The target is the phosphocarrier protein HPr from Bacillota: MEKVFTIKNPAGLHARPATLLVQKASSFPGEITLVKGDKTVNAKSIMGVMSLGIRQGDQVTVVTSGEKEEEALNAIGEILESVLE

The starting binder is a nanobody, numbered sequentially along its chain: ELQLVESGGGLVQAGGSLTVSCAASGRLDNLYEVAWSRQAPGKERELVAGILEDGQLNYADTVKGRFTISRDNAKNTLYLQMNSLKPEDTAMYYCAAALVPEDPGLRLLYYWGQGTQVTVSG

This is the structural model for those sequences.
């Protein structure tokens, strides 16, 4: 499954929200991929997620496959669209 | 405290091979991820390859089939074997690690080495 999300956090996906995303992604058994522009990274890799340099208003595609792919898509999308303080 | 020291960089002819190493010393408990990143002149740092805590390997699309990441847990050493090198692979290569802190917080601890230069001529 895949869906495009727009980043709403004014500070973007900096270290704290990136860590939350990675830890949530790691709770799912399937594959989870983030795509931004021409970059594709494993959502379970903190080094990969941080390397995307995600900022407010960026569009990020989440691609999930395997067990619980829909649940994983929704959970990651919620973090991407949330405003974390 | 964890310290990471890279070595093995150098000048290599296009089409050649090189292995870079990363020696880790200090505290390695609760390792979440170890990885190689690189930064070419005038470009942003990018992830090259990584190993997750469950052993899952990740590679950038640009290096798949050419680069191999591996780890020797007994020696606390991370390796990157680079084959079929291209001038585009020229960069400073950085070893990196993320650890889960002892507290059950949501924060990971991040450590980076000083880097080792790889230059591919041709």

Every structure and binding outcome here is a computed prediction, not a measurement.

Putting E33S into the binder should make binding far weaker. In the parent, meaning the best design so far, E33 of CDR1 hydrogen bonds to the target's S45 and to the backbone of I46 and M47, while resting against S45 and M47. Serine is uncharged and probably too short to reach those partners, and the mutant has no reliable modeled pose.

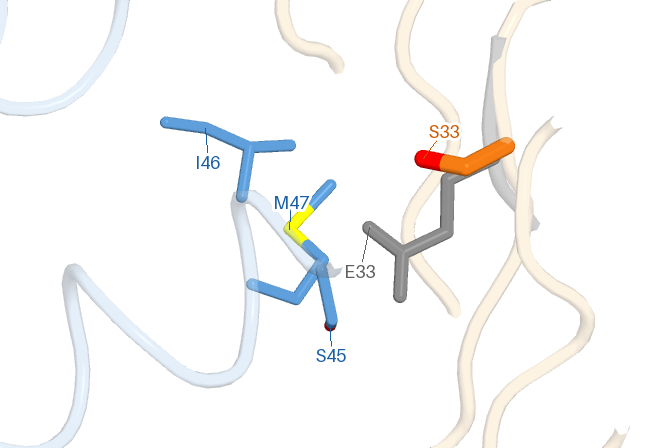
E33S laid onto the parent's pose, with the old side chain in gray, the new one in orange and target residues S45, I46 and M47 in blue. In every panel, a dashed line is a polar contact in that particular model; a bond that most other predictions lack is treated as absent in the text.

Following A98N, the complex is predicted to be less stable. A98, in CDR3, only grazes the target's I46 and M47. Asparagine brings a larger, polar group next to those hydrophobic side chains, which may be why this mutant cannot be placed on HPr with confidence.

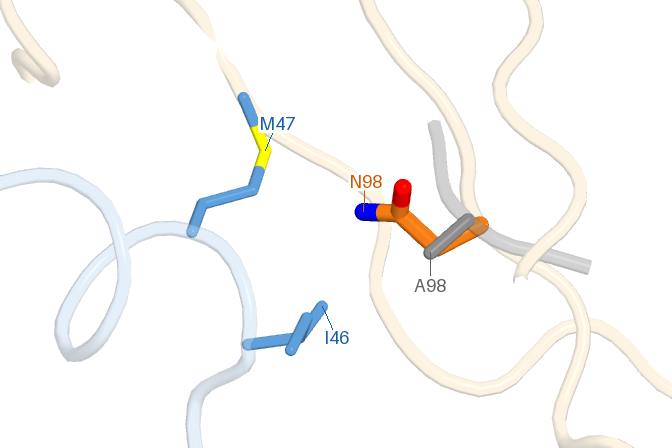
A98N beside target residues I46 and M47.

With E33P, the complex is expected to form much less readily. Proline has no side-chain group to take over the glutamate's hydrogen bonds to the target's S45, I46 and M47, and its ring may also distort CDR1. No convincing pose emerges.

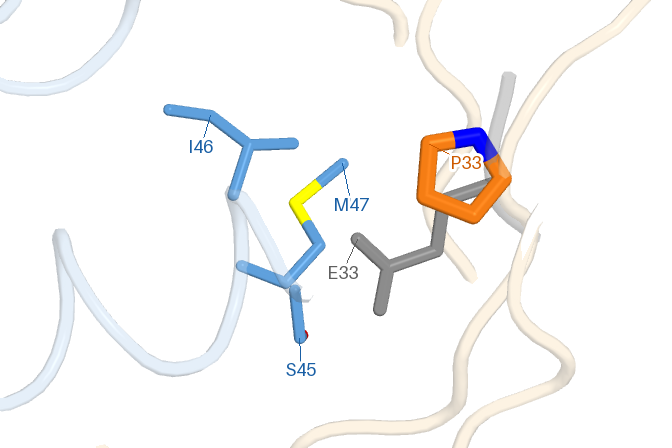
E33P laid onto the parent's pose, with target residues S45, I46 and M47.

Try Y110G, and predicted binding rises. Y110, in CDR3, hydrogen bonds to the target's T19 and leans on I46, whereas glycine makes no lasting contact. The loop's other contacts shift, however. The binder's V100 now settles against the target's Q23 and I46, the backbone of P101 replaces that of L106 in bonding to Q23, and L108 leaves T19. Removing the bulky ring seems to let CDR3 find a better fit, and this mutant becomes the parent.

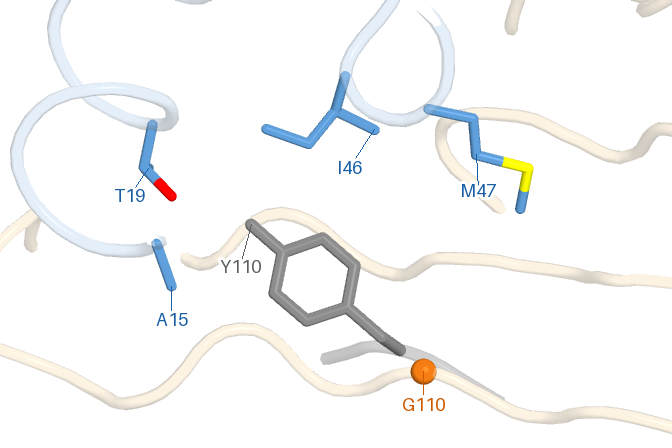
Y110G with target residues A15, T19, I46 and M47.

The modeled grip of the Y32H and N58W double mutant is far looser than the parent's. Y32, in CDR1, hydrogen bonds to the target's S26 and the backbone of K44, and lies against I46. N58, in CDR2, just brushes the target's N42 and S45. Histidine may fall short of the tyrosine's partners, or tryptophan may crowd its neighbors, but there is no dependable pose and the two effects cannot be separated.

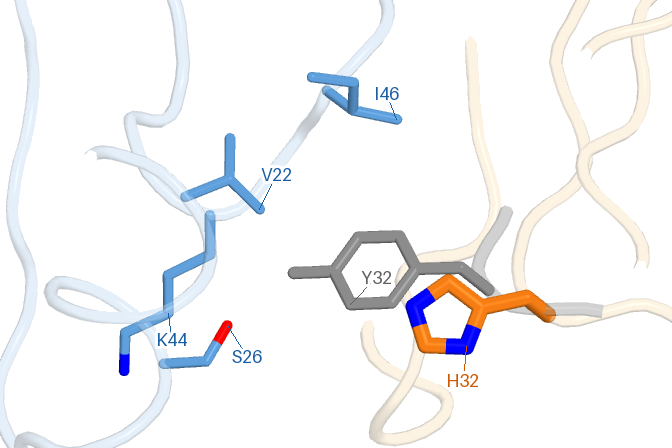
Y32H laid onto the parent's pose, with target residues V22, S26, K44 and I46.

Adding V100S should weaken binding. The valine in CDR3 sits against the target's Q23 and I46, while serine keeps no stable contact. A small polar group is probably a poor substitute for valine's branched hydrocarbon beside an isoleucine.

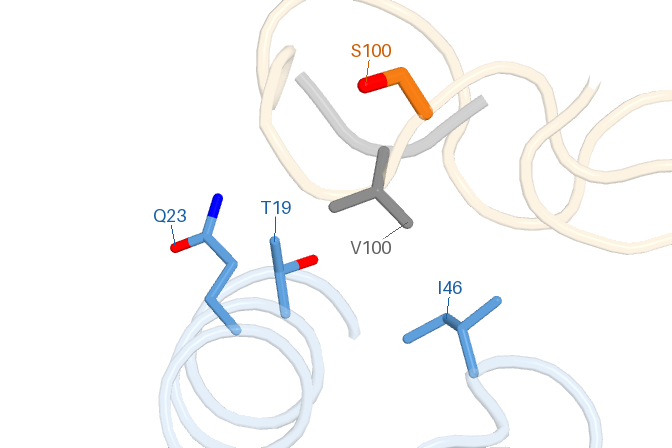
V100S with target residues T19, Q23 and I46.

After E33V, the computed complex is much less stable, and its pose is uncertain. Valine could in principle offer a hydrophobic surface to the target's M47, but its side chain cannot accept hydrogen bonds from S45 or the neighboring backbone. Those polar links look like the glutamate's main contribution.

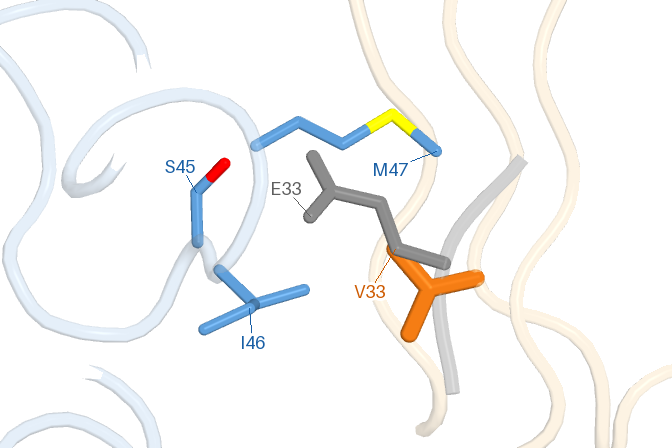
E33V laid onto the parent's pose, with target residues S45, I46 and M47.

With R107P, the complex is predicted to form more readily. The arginine in CDR3 has no consistent partner on HPr, but proline nestles against the target's helical A15 and R16. Elsewhere, the binder's L108 backbone gains a hydrogen bond to the target's T19, Y32 gains one to the backbone of V22, and framework residue W112 meets M47. The binder's V100 and P101 give up their contacts in exchange. Proline restricts the backbone, so it may hold the loop in a shape that suits this helix. R107P joins Y110G in the parent.

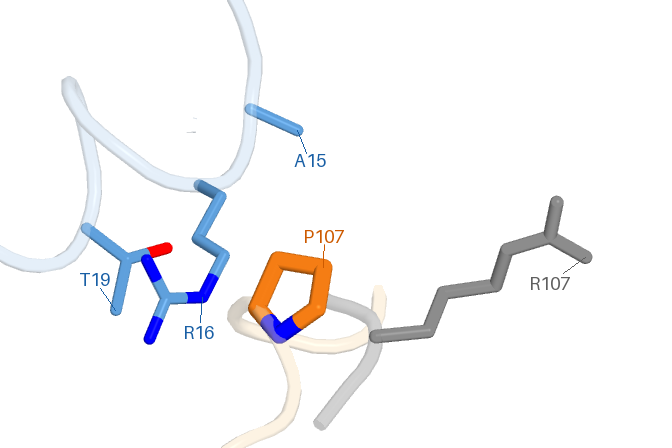
R107P with target residues A15, R16 and T19.

Try D29S, and modeled binding holds about steady. Neither aspartate nor serine at this CDR1 position stays in touch with HPr, so the lost charge appears to matter little. The parent keeps D29.

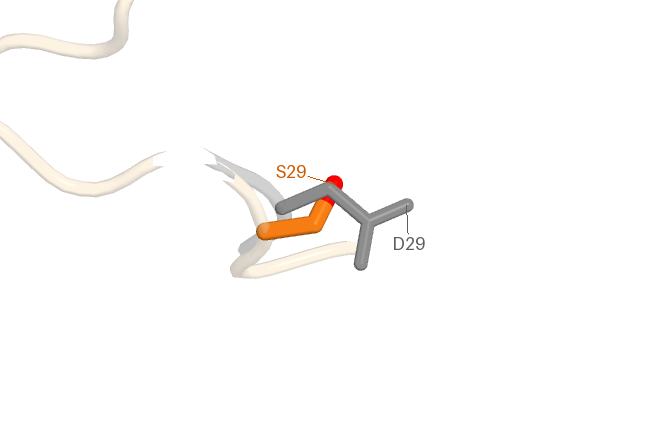
D29S, with no target residue close enough to be drawn.

The E33L and L52E double mutant has a far looser predicted grip, with no trustworthy pose. Leucine at 33 cannot make the glutamate's hydrogen bonds. In CDR2, L52 lies against the target's K44 and S45, and glutamate swaps that hydrophobic surface for a charge. Any attraction to K44 is evidently not enough. The other replacements at 33 suggest that E33L could explain the loss alone, leaving the effect of L52E unknown.

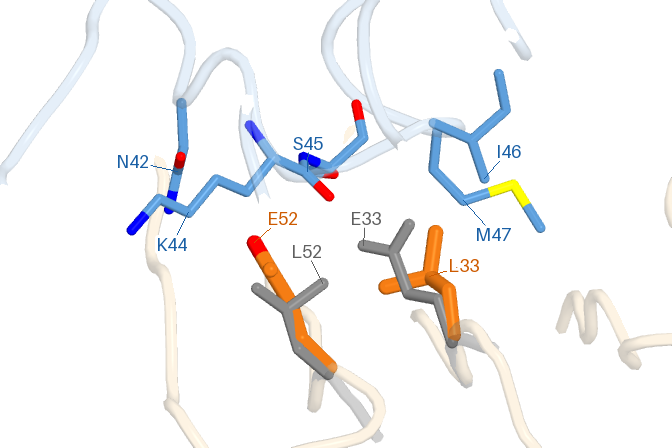
E33L and L52E laid onto the parent's pose, with target residues N42, K44, S45, I46 and M47.

Introducing E33R should make binding far weaker. The target's I46 and M47 begin a helix, where exposed backbone NH groups typically welcome a negatively charged acceptor such as glutamate. Arginine is long and polar too, but it is positive and donates hydrogen bonds. That mismatch probably explains why the mutant finds no well-defined position on HPr.

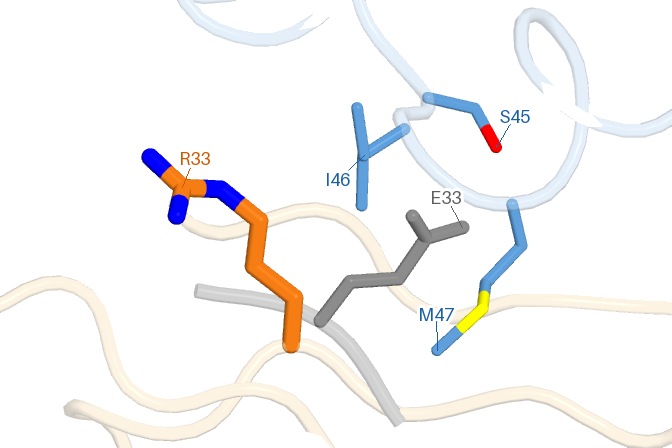
E33R laid onto the parent's pose, with target residues S45, I46 and M47.

Following A96M, the modeled complex is less stable. Both alanine and methionine at this CDR3 position touch the target's M47, but in the mutant the binder's W112 no longer does. The longer side chain seems to disturb the fit around M47 at a neighbor's expense.

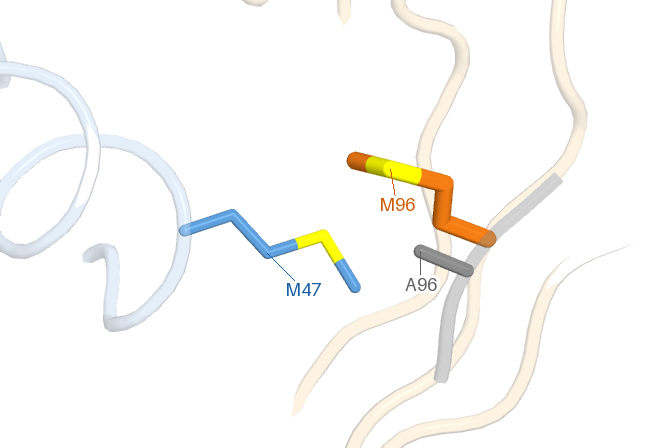
A96M beside target residue M47.

With E33I, the complex is expected to form much less readily, and the pose is again unresolved. Like valine, isoleucine is branched and nonpolar. Its extra carbon apparently does nothing to make up for the hydrogen bonds to the target's S45 and the backbone of I46 and M47.

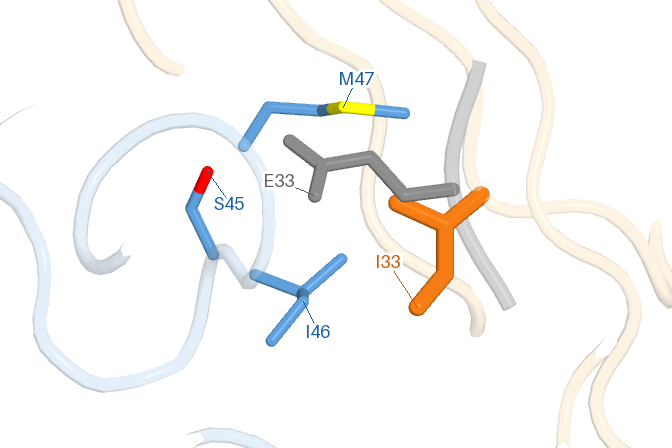
E33I laid onto the parent's pose, with target residues S45, I46 and M47.

Try L109K together with G110L, and computed binding rises. Position 109 of CDR3 makes no sustained contact as either leucine or lysine, while the new L110 reaches the target's I46, which glycine does not. Leucine may restore hydrophobic contact without the bulk of the original tyrosine, and lysine may suit a position away from the target. The contacts point toward G110L, but neither replacement is tested alone. Both pass into the parent.

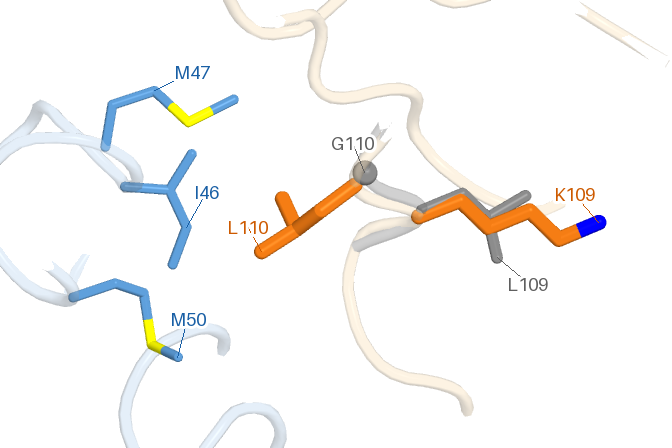
G110L and L109K with target residues I46, M47 and M50.

The Y32W mutant's predicted grip is looser than the parent's. Tryptophan spreads across the target's V22, Q23, S26 and I46 and keeps the hydrogen bond to the K44 backbone. It loses the tyrosine's bonds to S26 and the V22 backbone, and the binder's N58 loses the hydrogen bond and close contact that it now has with the target's N42. A broader ring apparently does not repay the missing polar links.

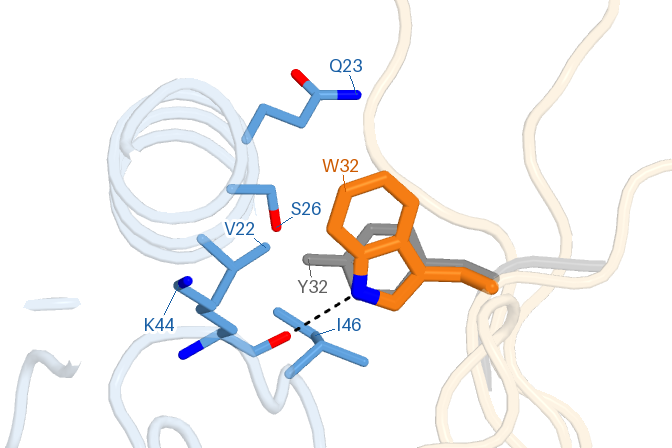
Y32W with target residues V22, Q23, S26, K44 and I46.

Adding P104E and P107D to the binder should make binding far weaker. Position 104 has no persistent contact before or after, and D107 still lies against the target's A15 and R16, so the contacts do not explain the drop. Removing both prolines may loosen CDR3, or the added negative charges may sit poorly near the binder's own E102 and D103. Neither replacement can be singled out.

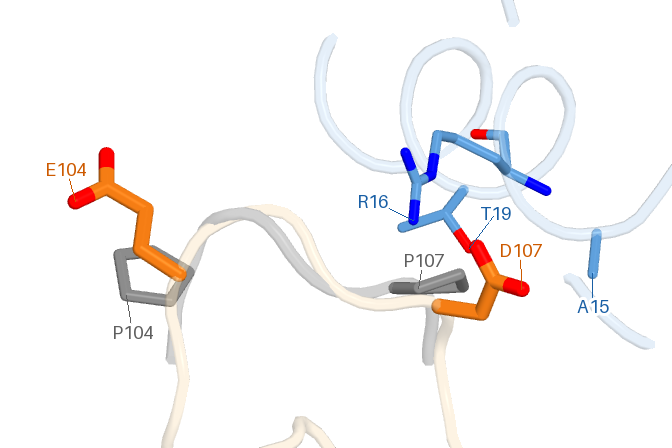
P107D and P104E with target residues A15, R16 and T19.

After A35W, the complex is predicted to be much less stable. A35, in CDR1, sits directly against the target's M47, and tryptophan probably fills the space that the methionine needs. The mutant yields no reliable pose to confirm this, though the idea agrees with the result for A96M.

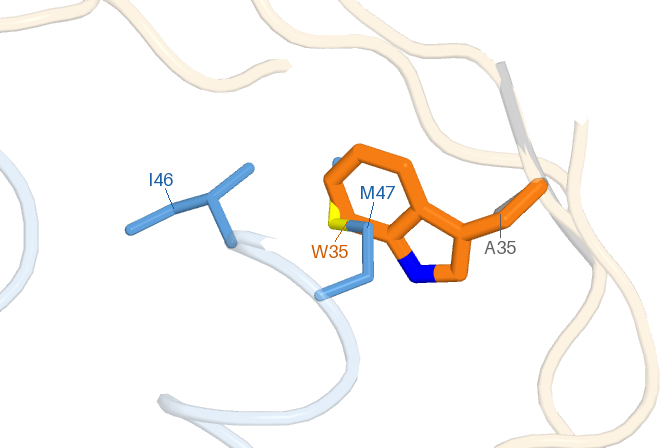
A35W laid onto the parent's pose, with target residues I46 and M47.

The best design in the series carries R107P, L109K and Y110L relative to the start. It has a confidently modeled interface and is predicted to bind far better than the starting nanobody.

Its sequence is: ELQLVESGGGLVQAGGSLTVSCAASGRLDNLYEVAWSRQAPGKERELVAGILEDGQLNYADTVKGRFTISRDNAKNTLYLQMNSLKPEDTAMYYCAAALVPEDPGLPLKLYWGQGTQVTVSG

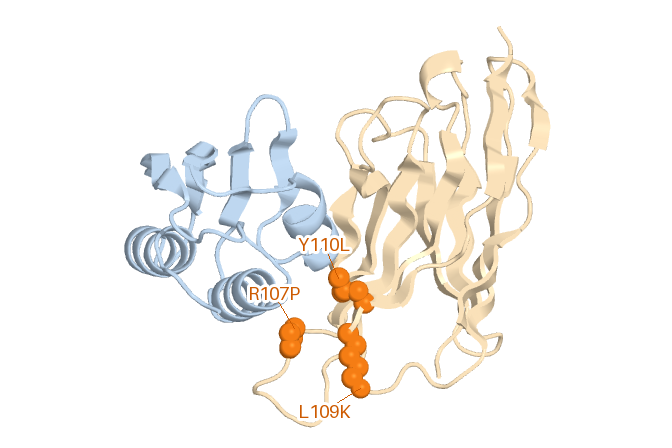
The whole final complex, with the target in pale blue, the binder in pale orange and the side chains that differ from the start as orange spheres.

Against this face of HPr, the predictions favor, above all, a glutamate at binder position 33 to accept hydrogen bonds from the target's S45 and the backbone of I46 and M47. Every replacement tried there, whether small, cyclic, hydrophobic or positive, fares far worse. Next door at 32, they favor tyrosine, which combines contact with the target's V22 and I46 with hydrogen bonds to S26 and the nearby backbone.

The target's M47 appears to need a hydrophobic pocket with room left in it. The binder's L47 and W112 line that pocket, along with A35 and A96, which are best kept small, and alanine is also preferred to asparagine at nearby 98. Around this core, the binder's L52 rests on the target's K44, Q56 and N58 hydrogen bond to N42, and the binder's E44 forms a salt bridge with K39, although no mutant tests these on their own.

In CDR3, the predictions favor proline at 107 against the target's A15 and R16, with leucines at 108 and 110 covering I46. They argue against returning to tyrosine at 110, trading the prolines at 104 and 107 together for acidic residues, crowding the target's M47, or giving up the hydrogen bonds of the binder's Y32 and E33 for more hydrophobic surface.